User: The target is a 2'-5' RNA ligase family protein from Micrococcales, and the binder is a 74-residue minibinder.
Target sequence: MDDEPRGASGLPPIEEWWPHLSIGARHEVLEHLRGPLPADARAEIARVTGQAVPAGAELSHIDVGYVETQQQPVD
Starting binder sequence: SRAIERERRKLKRRYADKGEEAERIIDEIKRRAMRMGERAGNLSEETKEKRVIWAMGKWANNVFRAEERRARAQ

Modelled complex:
């Protein structure tokens, strides 16, 4: 329905794809909460959403907040 | 719903000192949390509402705490 990219991030809304990522892809995203996502993570996001994810795509500030809500800080 | 609207107003008051961008961010979080609740399919409407309200609060808190940390680090 709403697979629009958000501003400069170039990613679909994270809540639409995060639950469907493999464990490995989630770990890659967690290691890149700032800066561009790696190619393997971008490929899974594209597969889940049906929308291409450009190189250089990054999580927005709101997306990072979402991830932190899902993971609960451990340290 | 009245409970979700009440939560939105509470958050806007809580983060009022962060300006108009905060209000926009809170409205965005509400919209996205509501969409997540709608997709939960098999839950009662009351349970979906409670999950939306909880998500709004936690999500907003994490966003604005991150902004506060960046401001202090600069």
């Amino acid at each position: 329905m709403d697979d629009e990219p958000r501003g400069a991030s170039g990613l679909p809304p994270i809540e639409e794809w995060w639950p469907h990522l493999s464990i490995g892809a989630r770990h890659e995203v967690l290691e890149h909460l700032r800066g561009p996502l790696p190619a393997d993570a971008r490929a899974e996001i594209a597969r889940v959403t049906g929308q291409a994810v450009p190189a250089g795509a990054e999580l927005s500030h709101i997306d990072v907040g979402y991830v932190e809500t899902q993971q609960q800080p451990v340290d | 719903s009245r409970a979700i609207e009440r939560e939105r107003r509470k958050l806007k008051r809580r983060y009022a000192d962060k300006g108009e961008e905060a209000e926009r961010i809170i409205d965005e979080i509400k919209r996205r949390a509501m969409r997540m609740g709608e997709r939960a399919g098999n839950l009662s409407e009351e349970t979906k509402e409670k999950r939306v309200i909880w998500a709004m609060g936690k999500w907003a808190n994490n966003v604005f705490r991150a902004e506060e940390r960046r401001a202090r680090a600069q």
No binder discussed here has been made or tested; the structures and the binding effects are all computed predictions. First variant: W59S with N62Y, both in the binder's helix 3. True or false: compared with the best design so far, it changes binding to the target very little?

Model: False; binding is predicted to deteriorate by a wide margin, so the starting design stands. There, W59 hydrogen-bonds to the backbone of the target's I62 and lies against I62, G65 and Y66, while N62 hydrogen-bonds to T69 and rests on G65 and E68. The variant has no reliably modelled pose, so its new contacts can't be read. Serine is far smaller than tryptophan and has no aromatic ring, which probably hurts, but N62Y changed too and the blame can't be divided.

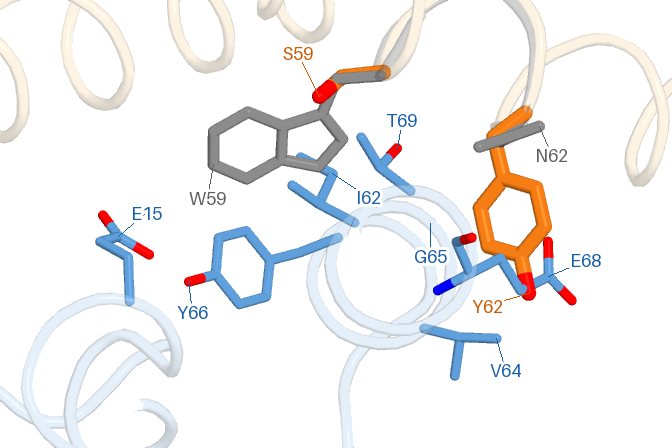
W59S and N62Y (orange) laid onto the earlier design's pose, with the old side chains in gray and target residues including I62, G65, Y66 and T69 in blue. Throughout, dashed lines are the polar contacts of just the one model drawn; the text counts only contacts that most of the models share.

User: Next is E28K in helix 2 with W59V in helix 3. Does this variant bind the target more tightly than the best design so far does?

Model: No, far less tightly, by prediction, and the starting design is kept. E28 rests on the target's I62, and W59 has the contacts already described. Again the model gives no trustworthy pose. Valine is greasy but small and not aromatic, so it probably can't replace tryptophan's broad surface. How much E28K adds to the loss is unknown.

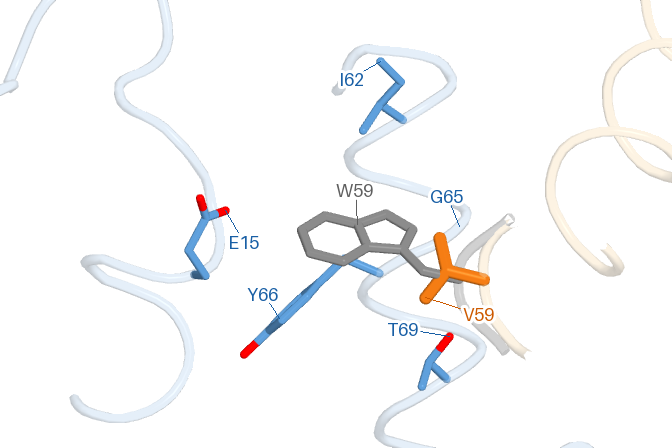
W59V laid onto the earlier design's pose, near the target's I62, G65 and Y66.

User: I only have budget for variants that improve binding. Does E28R with I29V, two neighbors in helix 2, qualify?

Model: It doesn't; predicted binding goes down sharply, and the best design so far is unchanged. E28 lies against the target's I62, while I29 only grazes that residue. With the variant's placement uncertain, there are no new contacts to compare. E28R reverses a charge and I29V trims a side chain slightly, but the old contacts are too modest to explain so large a drop.

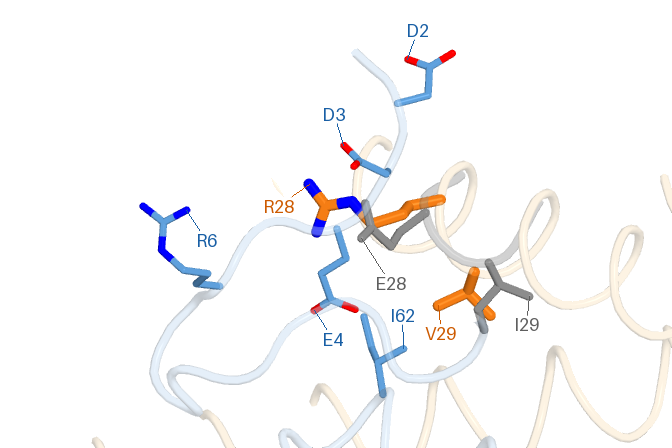
E28R and I29V, with the target's E4, R6 and I62 among the residues drawn.

User: Explain what K18Q, in a loop, and R24E, in helix 2, do together to the binding of the binder.

Model: They are predicted to impair it badly, so the starting design still leads. Neither K18 nor R24 has a steady contact with the target, and the variant's pose is too uncertain to show what replaces them. The changes remove one positive charge and reverse another, but the contacts don't explain the result.

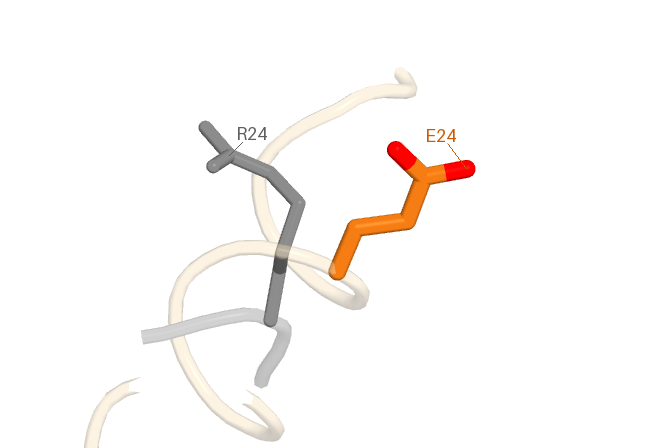
R24E in the binder's helix 2, with no target residue close enough to be drawn.

User: Now K58N with R70W, both in helix 3. Which better describes this variant: a stronger binder than the best design so far, or a weaker one?

Model: A stronger binder, by prediction, and it becomes the best design so far. R70 lay against the target's R34 and H61, but its positive charge was close to R34's. W70 keeps both packing contacts without that charge, a likely benefit. K58 rested on the target's T69, whereas N58 only grazes T69 and Q72. N62 also gains a hydrogen bond to Q72. Since the two changes came together, neither can be credited alone.

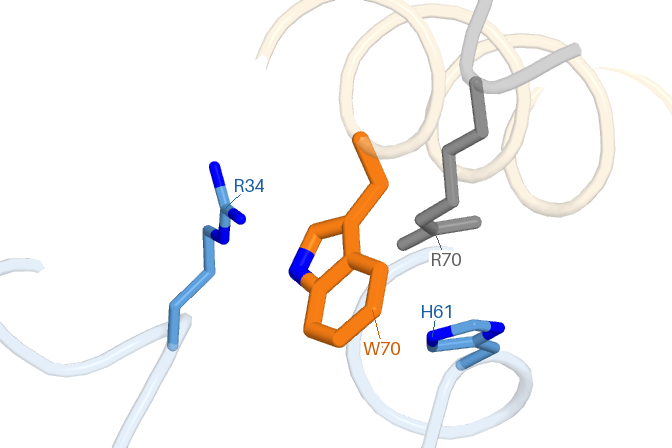
R70W beside the target's R34 and H61.

User: On that new background, take W59L and R69M, both in helix 3. Is the variant expected to keep, gain or lose binding to the target?

Model: It is expected to lose binding, and heavily; the K58N and R70W design is retained. W59 still hydrogen-bonds to the backbone of the target's I62 and covers I62, G65 and Y66. R69 forms a salt bridge with the target's E68. The variant can't be placed with confidence. Leucine is greasy, but it has no aromatic ring and can't form a side-chain hydrogen bond, a plausible reason for the loss. R69M also removes a charge, so the pair can't be separated.

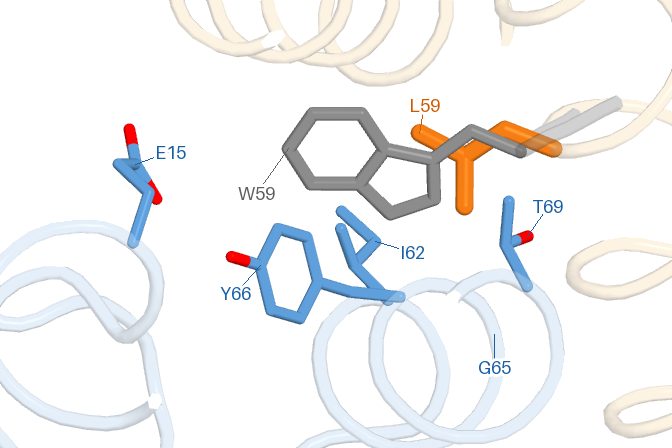
W59L near the target's I62, G65 and Y66.

User: True or false: R32Q with R39K, both in helix 2, changes binding very little compared with the best design so far?

Model: False; binding is predicted to deteriorate greatly, and the best design so far stays put. R32 lies against the target's E15 and forms salt bridges with E15 and D63. R39 merely grazes E16, and lysine would keep its positive charge. No dependable pose emerges for the variant. Glutamine is uncharged, so it can't form R32's salt bridges, which is the likelier source of trouble.

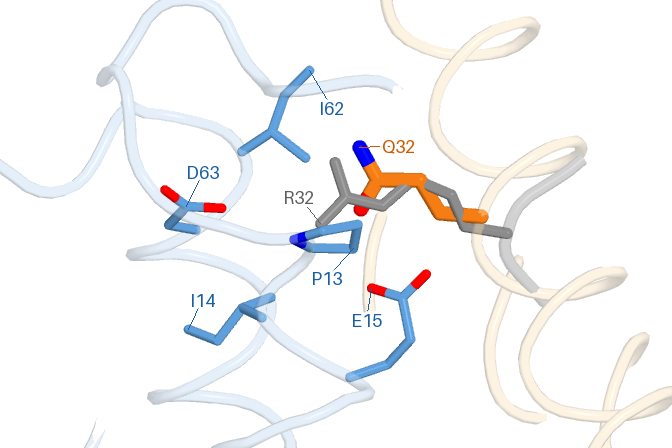
R32Q near the target's E15 and D63.

User: Does R32E in helix 2, combined with E67R in helix 3, bind the target more tightly than the best design so far?

Model: No, much less tightly, the predictions say, so nothing is carried forward. R32 has its salt bridges to the target's E15 and D63, and E67 hydrogen-bonds to H61 and rests on it. The variant's pose is unreliable. R32E would put a negative charge near two acidic target residues, where repulsion is likely. E67R reverses a charge as well, and its share of the loss is unknown.

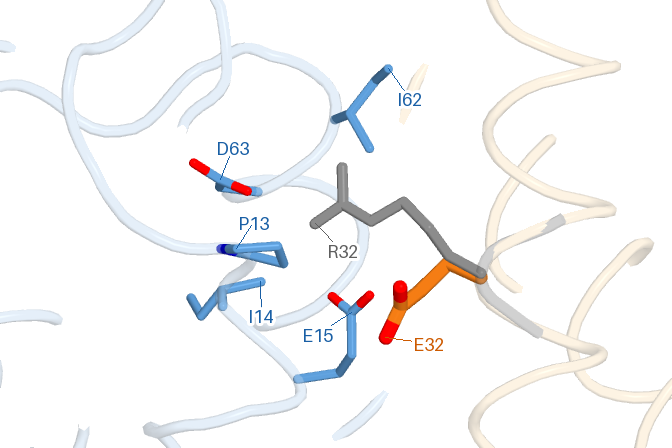
R32E laid onto the earlier design's pose, near the target's E15 and D63.

User: With the same budget for improvements only, does R32T in helix 2 with V63F in helix 3 qualify?

Model: It doesn't; binding is predicted to go down by a large amount, and the best design so far remains. Threonine is short and uncharged, so it can't replace R32's salt bridges to the target's E15 and D63. V63 packs against H61 and I62, where phenylalanine would be bulkier. The model isn't sure how this variant sits, so whether that bulk fits can't be judged, nor can the two effects be split.

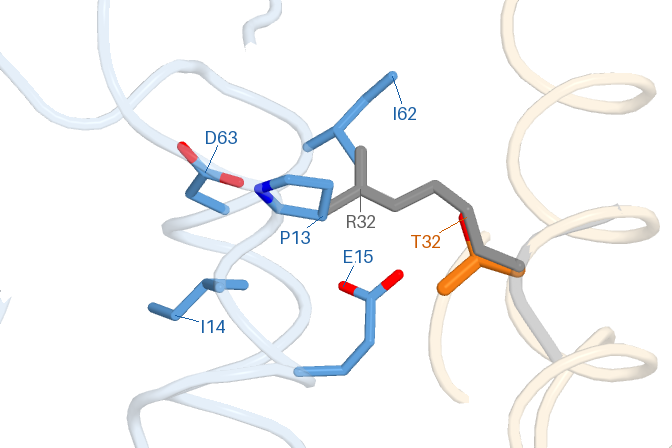
R32T laid onto the earlier design's pose, near the target's E15 and D63.

User: Explain what W59V and N62A, both in helix 3, do to the binding of the binder.

Model: They are predicted to impair it severely, and the best design so far holds. W59 supplies the aromatic surface over the target's I62, G65 and Y66. N62 hydrogen-bonds to T69 and Q72 and rests on G65 and E68. The variant has no settled pose. Valine offers less surface and alanine has no polar group in its side chain, so both losses may matter.

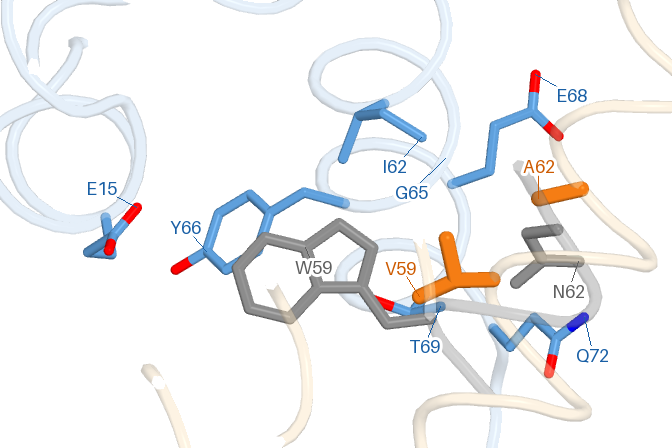
W59V and N62A near the target's I62, Y66, T69 and Q72.

User: Which better describes N62S with R69Y, again in helix 3: a stronger binder than the best design so far, or a weaker one?

Model: Neither; it is predicted to bind about equally well, so the best design so far isn't replaced. N62 gives up its hydrogen bonds to the target's T69 and Q72, but S62 forms others, to the backbone of G65 and to E68. Y69 loses R69's salt bridge with E68 and has no steady contact. W54's packing on T69 and E67's hydrogen bond to H61 also go. Serine's small polar side chain may offset some of this.

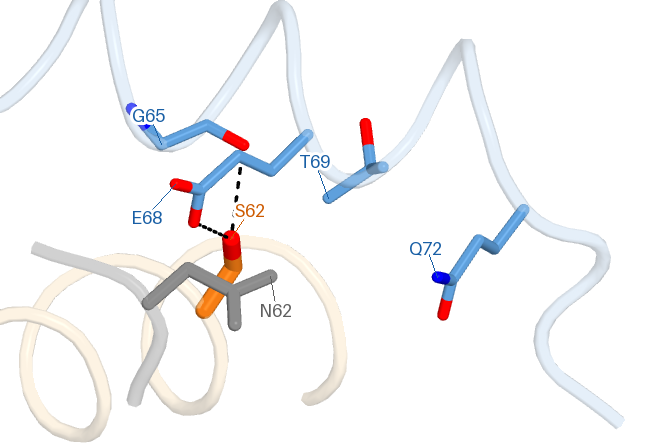
N62S near the target's G65, E68, T69 and Q72.

User: Next, E28D in helix 2 with A73G in the loop near the end of the chain. Is binding expected to be kept, gained or lost?

Model: Gained, and by a large predicted margin; this becomes the best design so far. E28 packed on the target's I62 with its negative charge close to E4's. The shorter D28 only grazes I62 and is clear of E4. Position 73 grazes R34 before and after. Elsewhere, N58 gains a hydrogen bond to Q72, and W59's backbone gains one to T69. Yet R32 loses its salt bridge with D63, R35 its salt bridge with E16, and E67 its hydrogen bond to H61. With gains and losses mixed, the contacts don't clearly explain the size of the improvement, or which change drives it.

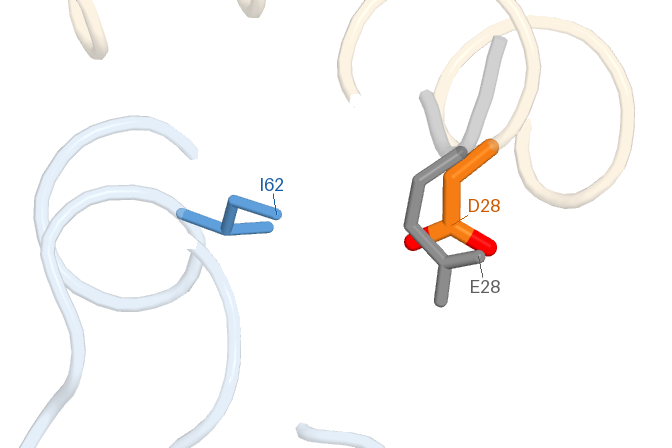
E28D beside the target's I62.

User: Building on that, true or false: E21N with R39N, both in helix 2, changes binding very little?

Model: True, by prediction; the variant ranks about level, and the best design so far is kept. Neither position has a steady target contact before or after the change. Both lose a charge, apparently with little consequence here.

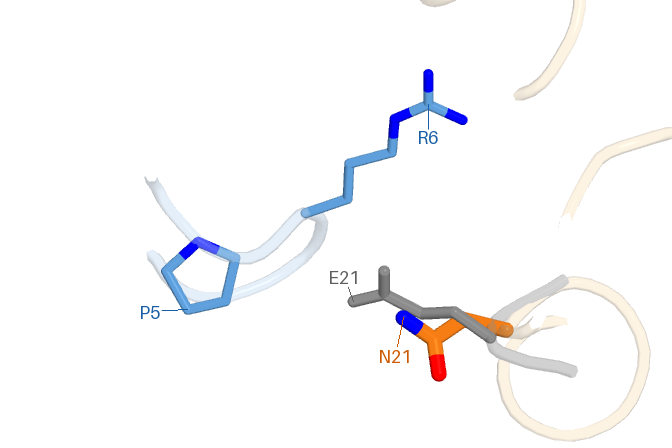
E21N, with the target's P5 and R6 drawn.

User: Does R24E in helix 2 with W70R in helix 3 bind more tightly than the best design so far?

Model: No, far less tightly, according to the predictions, so W70 and R24 both stay. Position 24 has no steady target contact in either design. W70 rests on the target's R34, while R70 shifts to H61. N58 loses its hydrogen bond to Q72 and its backbone's hydrogen bond to T69, and A66 no longer packs on V64. Restoring a positive charge near R34 is a likely handicap, though R24E may contribute.

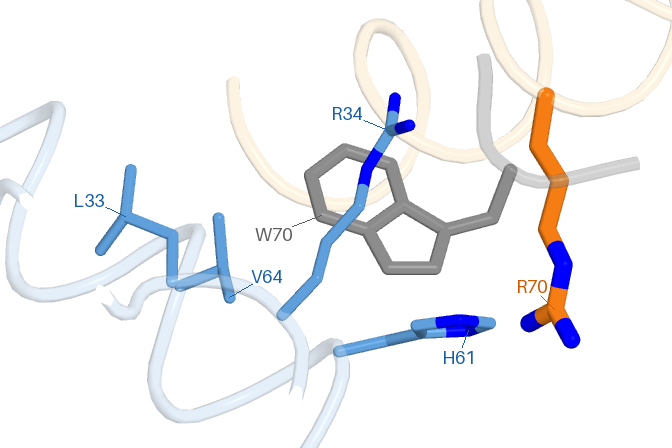
W70R near the target's R34, H61 and V64.

User: W59V with N62A comes up again, now on the newer background. Does it qualify as an improvement?

Model: It doesn't; binding is again predicted to go down steeply, and the best design so far is untouched. Here W59 also has its backbone hydrogen bond to the target's T69, besides its side chain's contacts with I62, G65 and Y66. N62 still bonds to T69 and Q72. The pose is once more unresolved. As before, lost aromatic surface and lost polarity are both plausible causes.

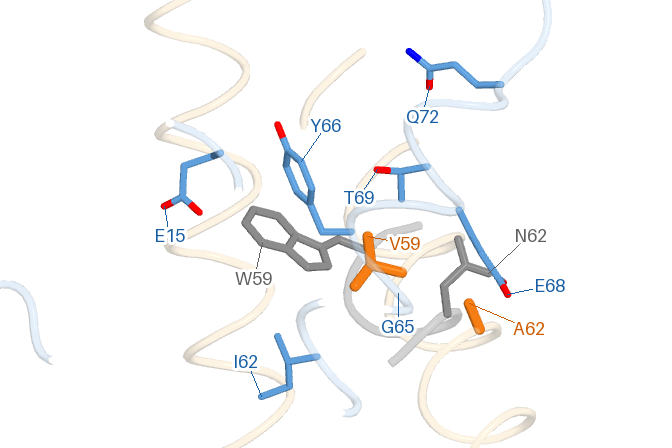
W59V and N62A on the newer background, near the target's I62, G65, T69 and Q72.

User: Explain what R35T in helix 2 and W54Q in helix 3 do to binding.

Model: Together they are predicted to impair it strongly, so neither is adopted. R35 has no steady target contact before or after. W54 packs on the target's T69 and V74, but Q54 holds neither. N58 loses its hydrogen bonds to T69 and Q72, and N62 loses its bond to Q72. The missing aromatic surface at 54 is the likelier cause, though the pair was not separated.

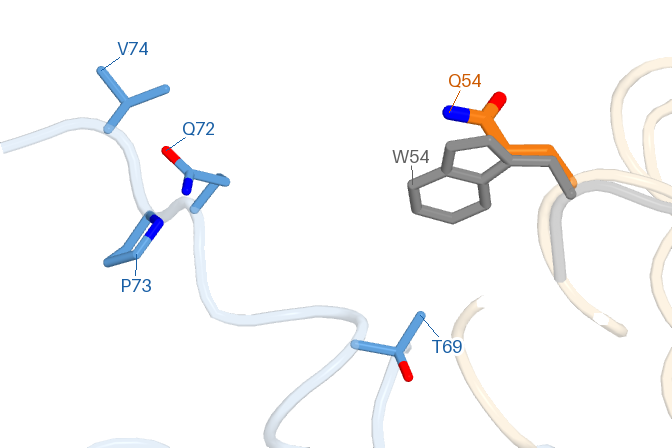
W54Q near the target's T69, Q72 and V74.

User: N62E with W70R, both in helix 3: a stronger binder than the best design so far, or a weaker one?

Model: A much weaker one, by prediction, and the best design so far stays. E62 still touches the target's G65, E68 and T69, but it loses N62's hydrogen bonds to T69 and Q72 and brings a negative charge close to E68's. R70 only grazes H61, without W70's packing on R34. W54 also comes away from T69 and V74. R32 regains its salt bridge with D63 and E67 its hydrogen bond to H61, evidently not enough to compensate. Unfavorable charge at both changed positions is a reasonable inference.

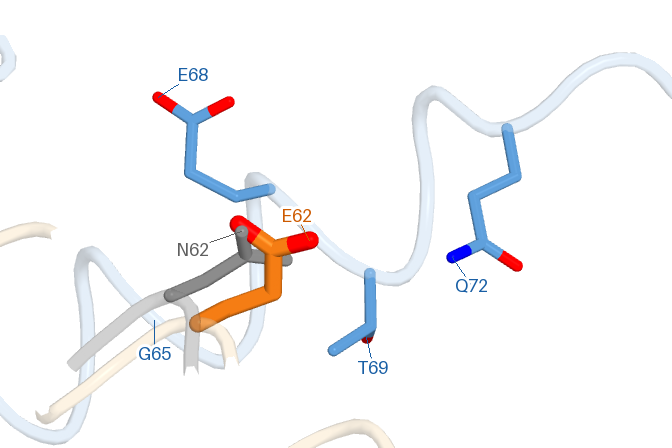
N62E near the target's G65, E68, T69 and Q72.

User: What about M36I in helix 2 with N62A in helix 3: is binding kept, gained or lost?

Model: Likely lost, and by a large margin, so the best design so far is retained. M36 packs on the target's E15 and Y66; I36 keeps only E15. A62 still rests on G65 but loses E68 and both hydrogen bonds, to T69 and Q72. W54's packing on T69 and V74 disappears too. D28 now packs on I62 and R32 regains D63, without rescuing the prediction. Alanine's lack of a polar group probably matters, but M36I may share the blame.

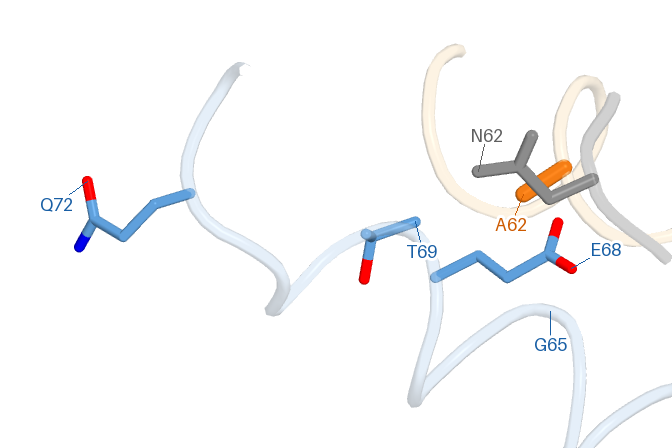
N62A near the target's G65, E68, T69 and Q72.

User: True or false: I25Q in helix 2 with N58F in helix 3 changes binding very little?

Model: False; binding is predicted to deteriorate badly, and the best design so far is kept. I25 packs on the target's I62, where a polar glutamine is probably a poorer match. N58's side chain hydrogen-bonds to Q72, which phenylalanine's cannot do. The variant's pose is not trustworthy, so the two losses can't be weighed.

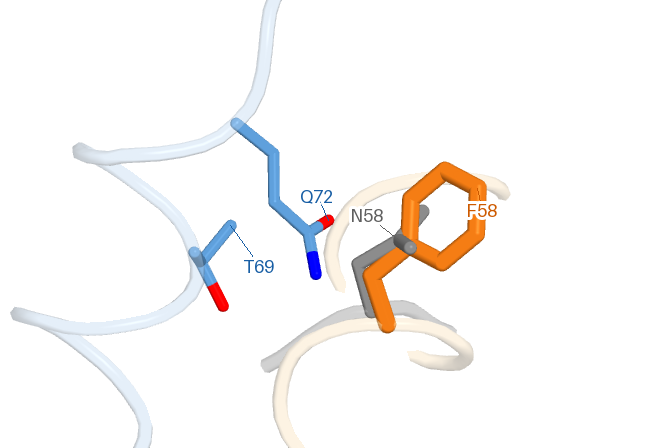
N58F near the target's T69 and Q72.

User: Which design is best overall?

Model: The one carrying K58N, R70W, E28D and A73G, which is predicted to bind far better than the starting design.
Best binder sequence: SRAIERERRKLKRRYADKGEEAERIIDDIKRRAMRMGERAGNLSEETKEKRVIWAMGNWANNVFRAEERWARGQ

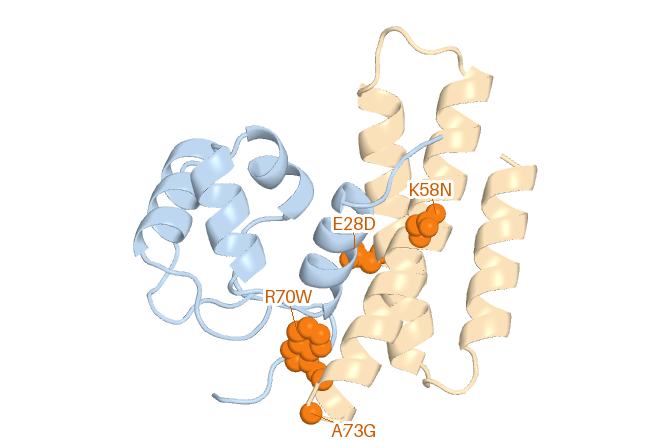
The whole complex, with the target in pale blue, the binder in pale orange and the side chains that differ from the start as orange spheres.

User: So what does this target want from a binder?

Model: The predictions favor two helices that share the work. In helix 3, W59 looks central: a large aromatic side chain over the target's I62, G65 and Y66 that also bonds to I62's backbone. Serine, valine and leucine there all appear in much weaker variants, though always beside another change. W54 similarly favors an aromatic side chain against T69 and V74.

Position 62 favors a small, polar, uncharged side chain. Asparagine serves well and serine held level, while tyrosine, alanine and glutamate all came with large losses. N58 suits the polar spot near T69 and Q72. At 70, near the target's R34, tryptophan is favored over arginine, which fared worse in every pairing tried.

In helix 2, R32 should probably stay positive to pair with the target's E15; glutamine, glutamate and threonine all accompanied steep losses. I25 and M36 provide greasy contact with I62 and with E15 and Y66, so keeping them is the cautious choice. At 28, aspartate came with a large gain and lysine or arginine with losses, but the contacts don't say why.

Some contacts look less essential: R69's salt bridge with E68 was lost in a variant that held level. Nor is a position without contacts automatically free to change. E21 and R39 tolerated asparagine together, yet K18Q with R24E was predicted to be very costly. Because every variant here paired two changes, these are leanings, and testing each change singly would sharpen them.